The target is the elongation factor G-binding protein C-terminal treble-clef zinc-finger domain-containing protein from Actinomycetes.

Target sequence: MRPAQAEEIRKCFANCSKGEATKLSLPPGFESTDWASTDFLGWTDPRAVNNAYLVLPRGDELVGIALRANKARAGALRRSVCAFCVTTHAMSDVVLFAAPKAGASGRNGNTVGTYACAELGCSSYVRGKARPAVPQPGESATLEERLARMLGNIGLFVDRVLEA

Starting nanobody, numbered sequentially along the chain: QVQLQESGGGLVQAGGSLRLSCAASGSIFRVYIMGWYRQAPGKQRELVAAIFAFGQTIYANSVKGRFTISRDNAANTVYLQMNSLKPEDTAVYYCNVNVVNEARERLSYWGQGTQVTVSS

The two are predicted to dock like this:
């Protein structure tokens, strides 16, 4: 993705208040981001470990989605595959995230859930910049096809958050 | 069911241009990826270009700077402008459309293919 400024990021959130967006922590190492190998920004807030964020391109603009990590409960479903990038993980490395819906629906308590990489580092796994802890199933998909699949899956999740 | 109508292929000399189009119709709630794949004889089908609902695009390295993908959201139509064509671009080009139908199922549809032949 093209380089983004901190100010653009803080202004692009669709499902939290302006005050919340102003106070959020930027990605760790933001000033040294490798934009050429970054397809979207995803991170966990280092000061509030249950808070997480996504930022992705939308035309010439950005869209930001605030997330909450949900703690696993006894008997809760666990997943080993990220819904965005389809990377297979040890179960502790896939987390259930919930995003409040944008607008009045979110103010009424409606959320959209997804299981994803715990640190939201999907681009790094797809691009081979990070190695998951467990072996991956073989597949013949190219890098470009895997990126397309990841961005399509993220786009559908964001669409659900933004829909009334 | 979704139906795809492809057009724009043909024979062109090296250095020439073609524009492919693909219109999707039928039981579509939302189109989230549209794109073009190609398959040359004896090779695997490969992604050429894709465009997402958010306007982000992906290109195969072999076509970057020569090909441009675009979409008309109102018509559910994707276009591939192919400039500076080379003989190695010769292939059958397939439209691929990924949709969510009215039942919220995620489905992938493929066109019948359009031959592009680039002569030297």
């Amino acid at each position: 993705m093209r380089p983004a400024q901190a100010e653009e990021i803080r202004k692009c959130f669709a499902n939290c208040s302006k005050g919340e967006a102003t106070k959020l922590s930027l990605p760790p190492g933001f000033e040294s981001t490798d934009w050429a190998s970054t397809d979207f920004l995803g991170w966990t807030d280092p000061r509030a470990v249950n808070n997480a964020y996504l930022v992705l391109p939308r035309g010439d603009e950005l869209v930001g989605i605030a997330l909450r990590a949900n703690k696993a409960r006894a008997g809760a479903l666990r997943r080993s595959v990220c819904a965005f990038c389809v990377t297979t993980h040890a179960m502790s490395d896939v987390v259930l995230f919930a995003a409040p819906k944008a607008g009045a629906s979110g103010r009424n308590g409606n959320t959209v859930g997804t299981y994803a990489c715990a640190e939201l580092g999907c681009s790094s796994y797809v691009r081979g910049k990070a190695r998951p802890a467990v072996p991956q199933p073989g597949e013949s998909a190219t890098l470009e096809e895997r990126l397309a699949r990841m961005l399509g899956n993220i786009g559908l999740f964001v669409d659900r958050v933004l829909e009334a | 069911q979704v139906q795809l109508q492809e057009s724009g292929g043909g024979l062109v000399q090296a250095g020439g241009s073609l524009r492919l189009s693909c219109a999707a119709s039928g039981s579509i709630f939302r189109v989230y990826i549209m794109g073009w794949y190609r398959q040359a004889p004896g090779k695997q089908r490969e992604l050429v270009a894709a465009i997402f609902a958010f306007g982000q695009t992906i290109y195969a390295n072999s076509v970057k700077g020569r090909f441009t993908i675009s979409r008309d959201n109102a018509a559910n139509t994707v276009y591939l402008q192919m400039n500076s064509l080379k003989p190695e671009d010769t292939a059958v080009y397939y439209c691929n459309v990924n949709v969510v139908n009215e039942a919220r199922e995620r489905l992938s549809y493929w066109g019948q293919g359009t031959q592009v032949t680039v002569s030297s």

All structures and binding effects described here were predicted by computation, and none was measured.

## Step 1: F54L

The binder's Phe54, in CDR2, lay against the target's Leu56, Arg58, Gly155 and Val158, with a backbone hydrogen bond to Gly59. F54L was disfavored by the calculation and gave no reliable pose, so the starting design remained the parent. Leucine probably offered too little surface to bridge the target's strand and helix.

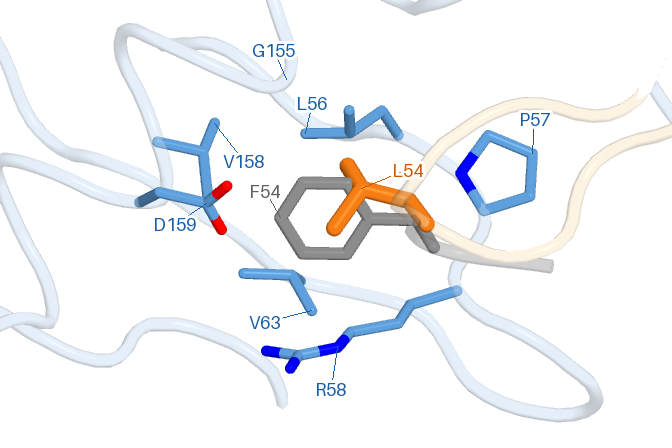
F54L near target Leu56, Arg58 and Val158, with the old side chain gray, the new one orange and target residues blue. Dashes in these pictures mark polar contacts in a single prediction; the description keeps to bonds found in a majority of the models.

## Step 2: Q56V

Q56V replaced a CDR2 glutamine that touched the target's Pro57 and Leu151. It was predicted to impair binding, and the complex could not be placed with confidence. Short, branched valine may have lacked the reach needed here.

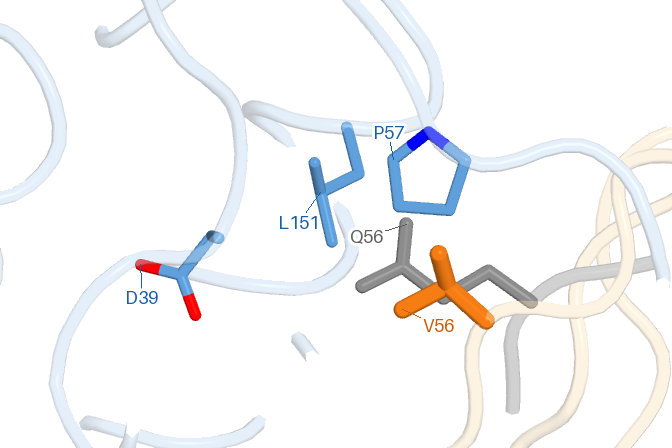
Q56V beside target Pro57 and Leu151.

## Step 3: Y32T and F54L

Y32T removed a CDR1 ring resting on the target's helix at Gly152 and Leu156, and came paired with F54L. The pair was computed to be unfavorable, with no dependable pose. Since F54L had already lost alone, this said little about threonine.

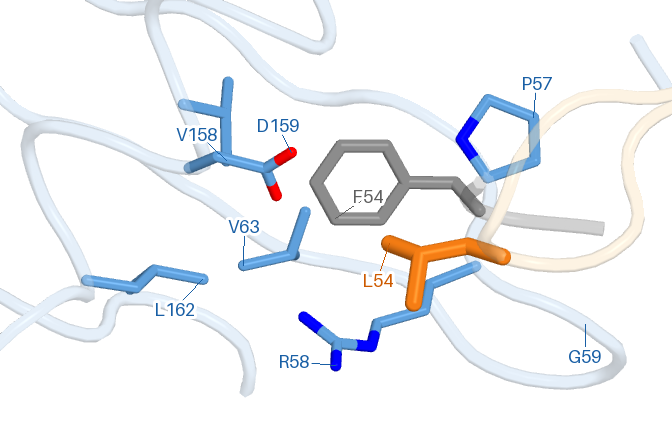
F54L overlaid on the parent's pose, near target Arg58, Gly59 and Val158.

## Step 4: F52N and Q56Y

In CDR2, Phe52 covered the target's Ala148, Leu151 and Gly152, while Gln56 met Pro57 and Leu151. With F52N and Q56Y the nanobody was less likely to bind, by the model, and its placement was uncertain. Asparagine plausibly suited that nonpolar patch poorly, though either edit could have been responsible.

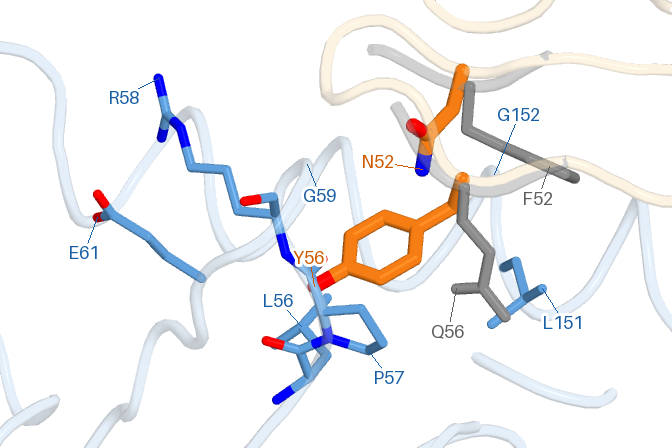
F52N and Q56Y overlaid on the parent's pose, near target Pro57, Leu151 and Gly152.

## Step 5: Y32Q and F52Y

Y32Q and F52Y altered the two rings flanking the target's Gly152. The calculation disfavored them and settled on no pose. Both added polar groups over a largely nonpolar helix face, a possible shared cost.

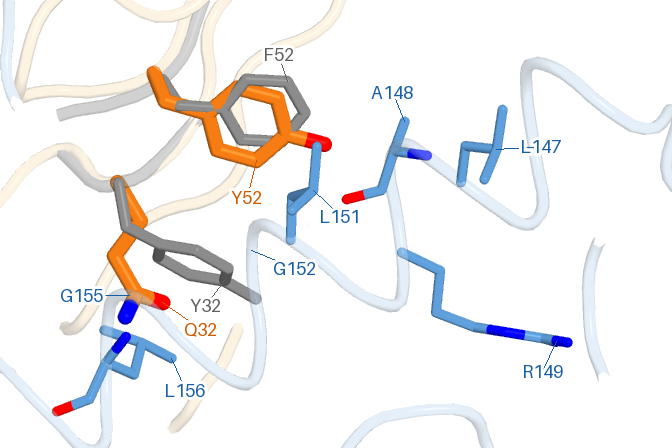
F52Y and Y32Q overlaid on the parent's pose, near target Ala148, Gly152 and Leu156.

## Step 6: R106K

Arg106, in CDR3, hydrogen-bonded to the target's Asn153 and leaned on Leu156. R106K was predicted to improve binding greatly, and the variant became the parent. Lysine kept both interactions. Elsewhere, framework Leu47 gained a backbone hydrogen bond to the target's Glu145, and binder Gln56 lost touch with Leu151. These small shifts did not clearly explain so large a gain.

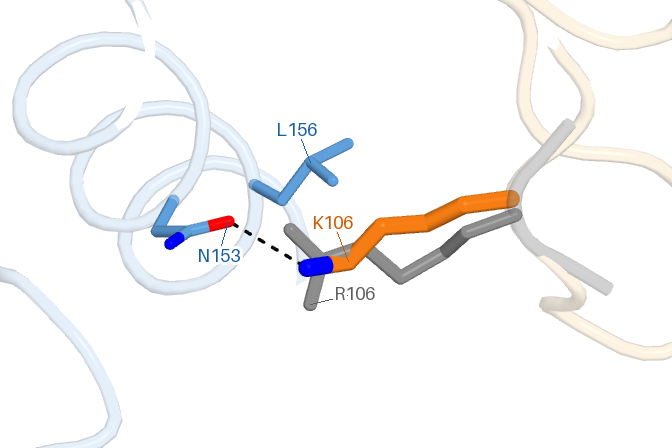
R106K beside target Asn153 and Leu156.

## Step 7: Y32T and F54L

Y32T and F54L were tried on the Lys106 parent, where Tyr32 still met the target's Gly152 and Leu156, and Phe54 touched Arg58, Gly155, Val158 and Asp159. The pair was predicted to be severely damaging and yielded no trustworthy pose. Lys106 apparently could not compensate for losing both rings.

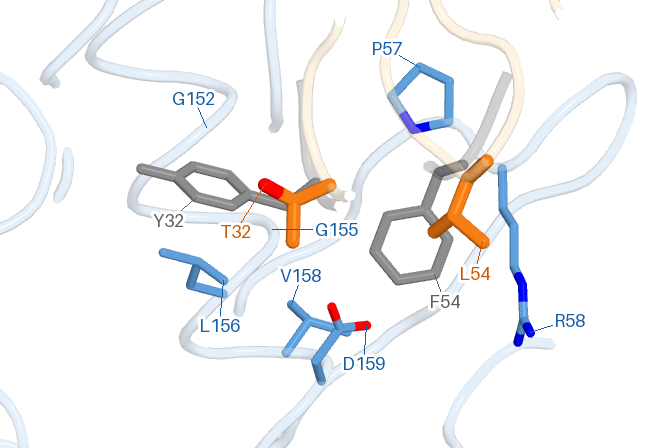
F54L and Y32T overlaid on the parent's pose, near target Arg58, Gly152 and Leu156.

## Step 8: F52E, F54Q and I58R

F52E and F54Q replaced both CDR2 phenylalanines, and I58R replaced an isoleucine lying on the target's Glu144, Leu147, Ala148 and Leu151. The combination was computed to be highly unfavorable, without a convincing pose. Burying polar and charged groups against this hydrophobic stretch was probably costly.

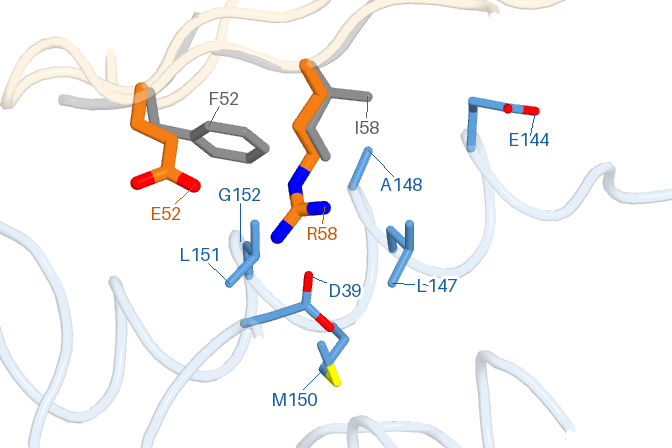
I58R and F52E overlaid on the parent's pose, near target Glu144, Ala148 and Leu151.

## Step 9: Y32G and I58L

Y32G removed the side chain over the target's Gly152 and Leu156, while I58L moved a branch point beside Leu147 and Ala148. This variant was far less likely to bind, by the model, and no pose stood out. The gap left by glycine seemed the likelier cause, but the edits were not separated.

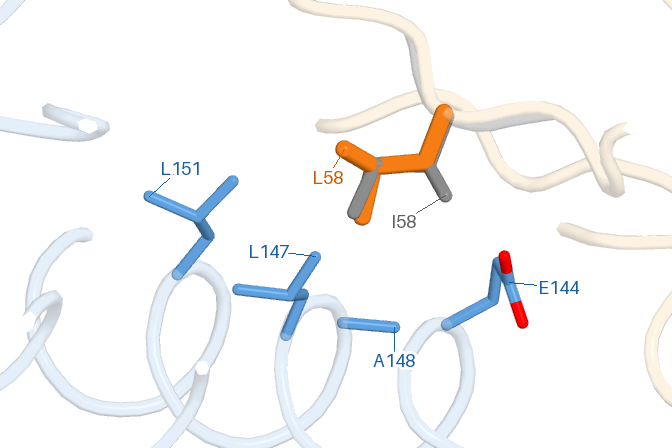
I58L overlaid on the parent's pose, near target Leu147, Ala148 and Leu151.

## Step 10: R30W, F52I and Q56W

R30W removed a CDR1 salt bridge to the target's Glu163, F52I replaced the ring on Ala148, Leu151 and Gly152, and Q56W enlarged a residue now touching only Pro57. The set was predicted to be advantageous and was carried forward.

Trp56 contacted the target's Leu56, Pro57 and Leu151 and hydrogen-bonded to the Pro57 backbone. Ile52 kept Ala148 and Leu151 but not Gly152, and Trp30 only grazed Glu163. Binder residues Phe54, Ile58 and Lys106 each lost some packing. Trp56 looked the likeliest source of the gain, although no variant isolated it.

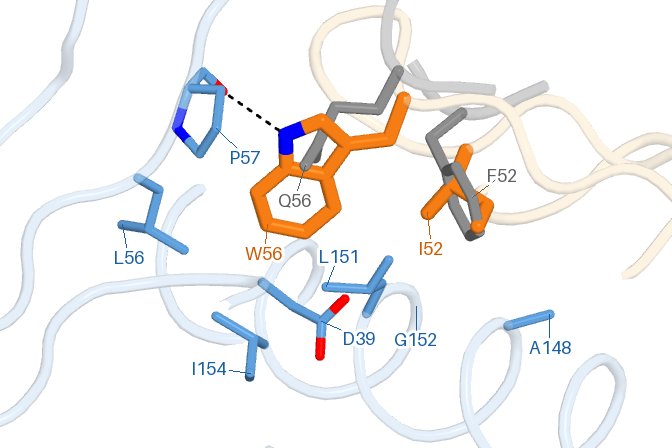
Q56W and F52I near target Leu56, Pro57, Ala148 and Leu151.

## Step 11: W30K, Y32L and I58F

W30K, Y32L and I58F changed residues that respectively brushed the target's Glu163, covered Gly152 and Leu156, and met Glu144, Ala148 and Leu151. The calculation strongly disfavored the trio. Lys30 reached Leu156 and formed a salt bridge with Asp159, but Leu32 lost Gly152, and Phe58 traded Glu144 and Leu151 for Leu147. A poorer fit along the helix may have outweighed the new charge pair.

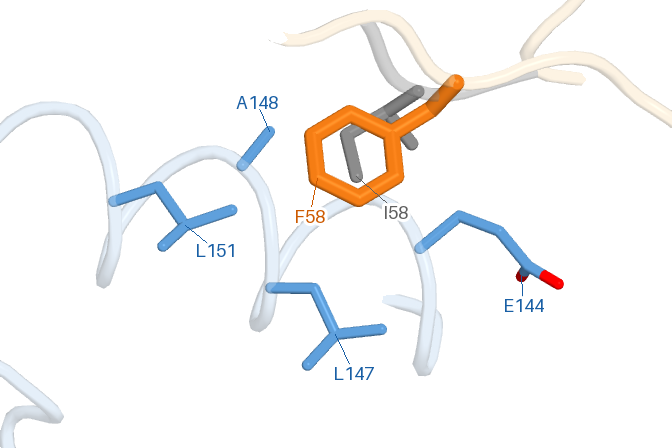
I58F beside target Glu144, Leu147, Ala148 and Leu151.

## Step 12: Y32F and Y59S

Y32F took the hydroxyl off the ring at the target's Gly152 and Leu156, and Y59S shrank a CDR2 residue that just reached Glu144. Together they were predicted to impair binding sharply, leaving no reliable pose. The parent's contacts offered no clear explanation.

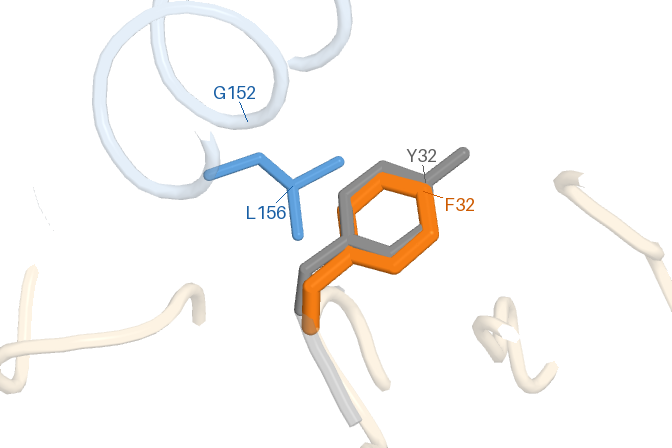
Y32F beside target Gly152 and Leu156.

## Step 13: W56D, I58V and R104G

W56D removed the indole at the target's Pro57, I58V trimmed the side chain on Ala148 and Leu151, and R104G removed a CDR3 arginine lying against the target's like-charged Arg160. The result was computed to be very unfavorable, and the pose was unresolved. Lost CDR2 packing probably exceeded any relief of charge repulsion.

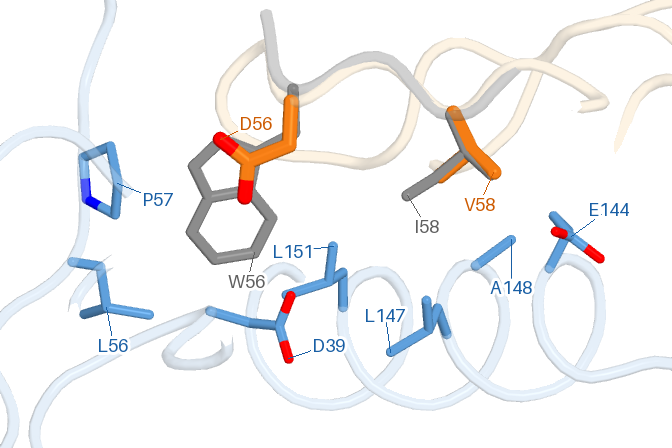
W56D and I58V overlaid on the parent's pose, near target Pro57, Ala148 and Leu151.

## Step 14: Y32L and V100P

Y32L and V100P replaced Tyr32 and the CDR3 residue Val100, both in contact with the target's Leu156. They were predicted to be very damaging. The nanobody moved to a different pose, with Leu32 on the target's Pro100, Gly109 and Thr111, and its own Pro100 skimming Thr111. Weaker packing around Leu156, or a proline-distorted CDR3, may have undermined the original site.

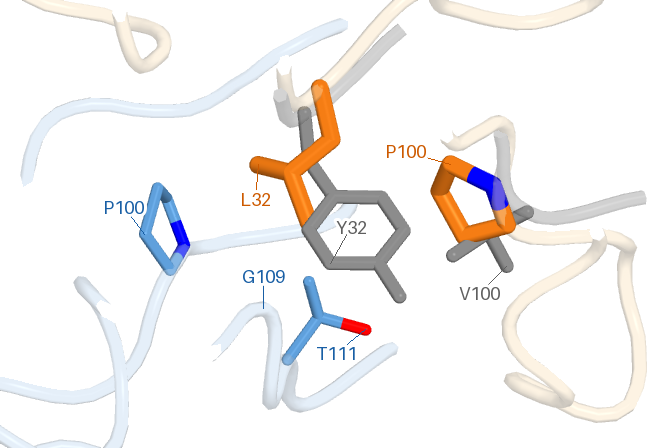
Y32L and V100P near target Pro100, Gly109 and Thr111, with the parent overlaid on the variant's pose.

## Step 15: A50D, I52Y and F54Y

Three CDR2 edits came together: A50D at the edge of the target's Ala148, I52Y over Ala148 and Leu151, and F54Y against Arg58 and Val158. By the model, the variant was much less likely to bind, and it had no credible pose. The added carboxylate and hydroxyls may have been hard to bury.

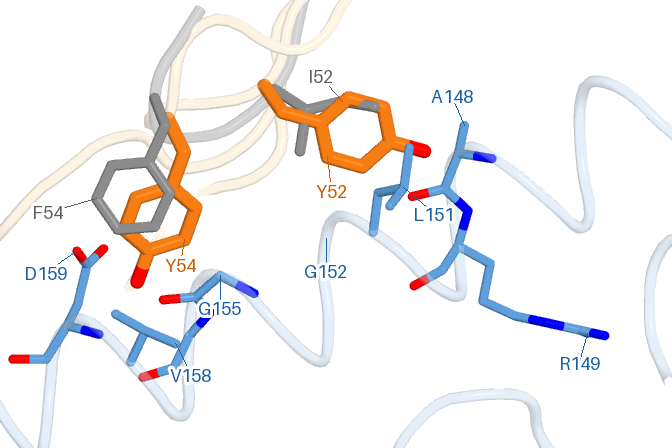
F54Y and I52Y overlaid on the parent's pose, near target Ala148, Leu151 and Val158.

## Step 16: I33D

Ile33, in CDR1, sat against the target's Gly152. I33D alone was heavily disfavored by the calculation, with no dependable pose. It likely pressed a charge against a helix surface that offered no partner.

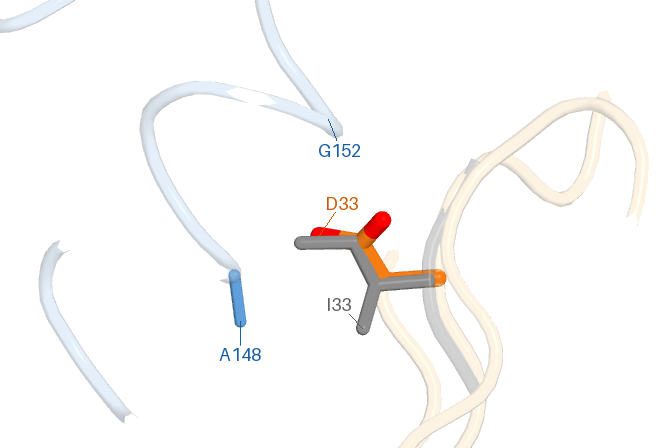
I33D overlaid on the parent's pose, near target Ala148 and Gly152.

## Step 17: I52F and F54W

I52F restored the original ring over the target's Ala148 and Leu151, while F54W enlarged the one on Arg58 and Val158. The pair was predicted to improve binding and was kept.

Phe52 regained Gly152. Trp54 lay against Arg58, Gly155 and Leu156, retained the backbone bond to Gly59 and added a hydrogen bond to Asp159. Binder Trp30 now rested on Leu156 and Asp159, and Ile58 recovered Leu147, though Ile33 left Gly152. Fuller coverage of the helix probably helped, with the credit undivided between the edits.

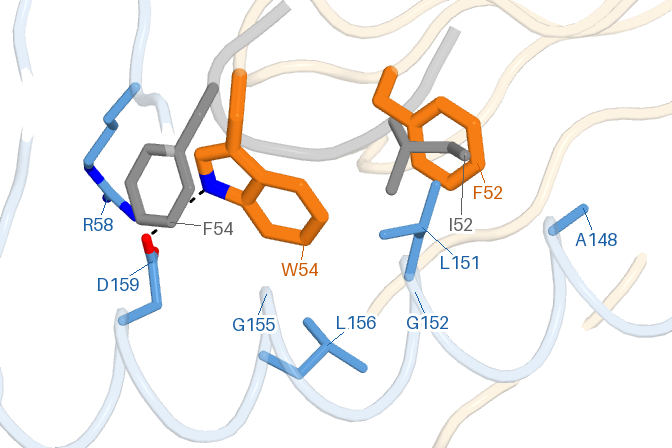
F54W and I52F near target Arg58, Leu151, Gly152 and Asp159.

## The resulting design

The best design carried R30W, F54W, Q56W and R106K. It was strongly favored over the start by the calculation, and its interface was predicted with confidence.

Final sequence: QVQLQESGGGLVQAGGSLRLSCAASGSIFWVYIMGWYRQAPGKQRELVAAIFAWGWTIYANSVKGRFTISRDNAANTVYLQMNSLKPEDTAVYYCNVNVVNEAREKLSYWGQGTQVTVSS

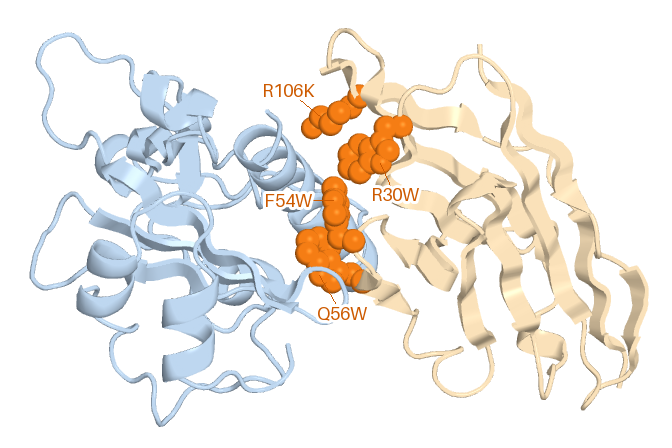
The final complex, with the target pale blue, the binder pale orange and side chains that differ from the start as orange spheres.

## What the predictions favored

The predictions favored broad hydrophobic coverage of the target's helix from Glu144 to Asp159. Its small Ala148, Gly152 and Gly155 presumably left room for bulky binder side chains: Tyr32, Phe52 and Ile58 lay along it, with Trp30 and Val100 on Leu156. Framework Tyr37 and Leu47 met Glu145.

At binder positions 54 and 56, the preferred side chains were tryptophans, which spanned the helix and the neighboring strand and hydrogen-bonded to the target's Asp159 and Pro57 backbone, respectively. Lysine was favored over arginine at 106, beside Asn153, and was the only gain traced to a single edit.

The clearest things to avoid were leucine at 54, valine at 56 and aspartate at 33, each disfavored alone. Every variant that replaced Tyr32 or Ile58, or put a polar group at 52, also fared worse in the calculation, but always alongside other edits, so those preferences were less certain.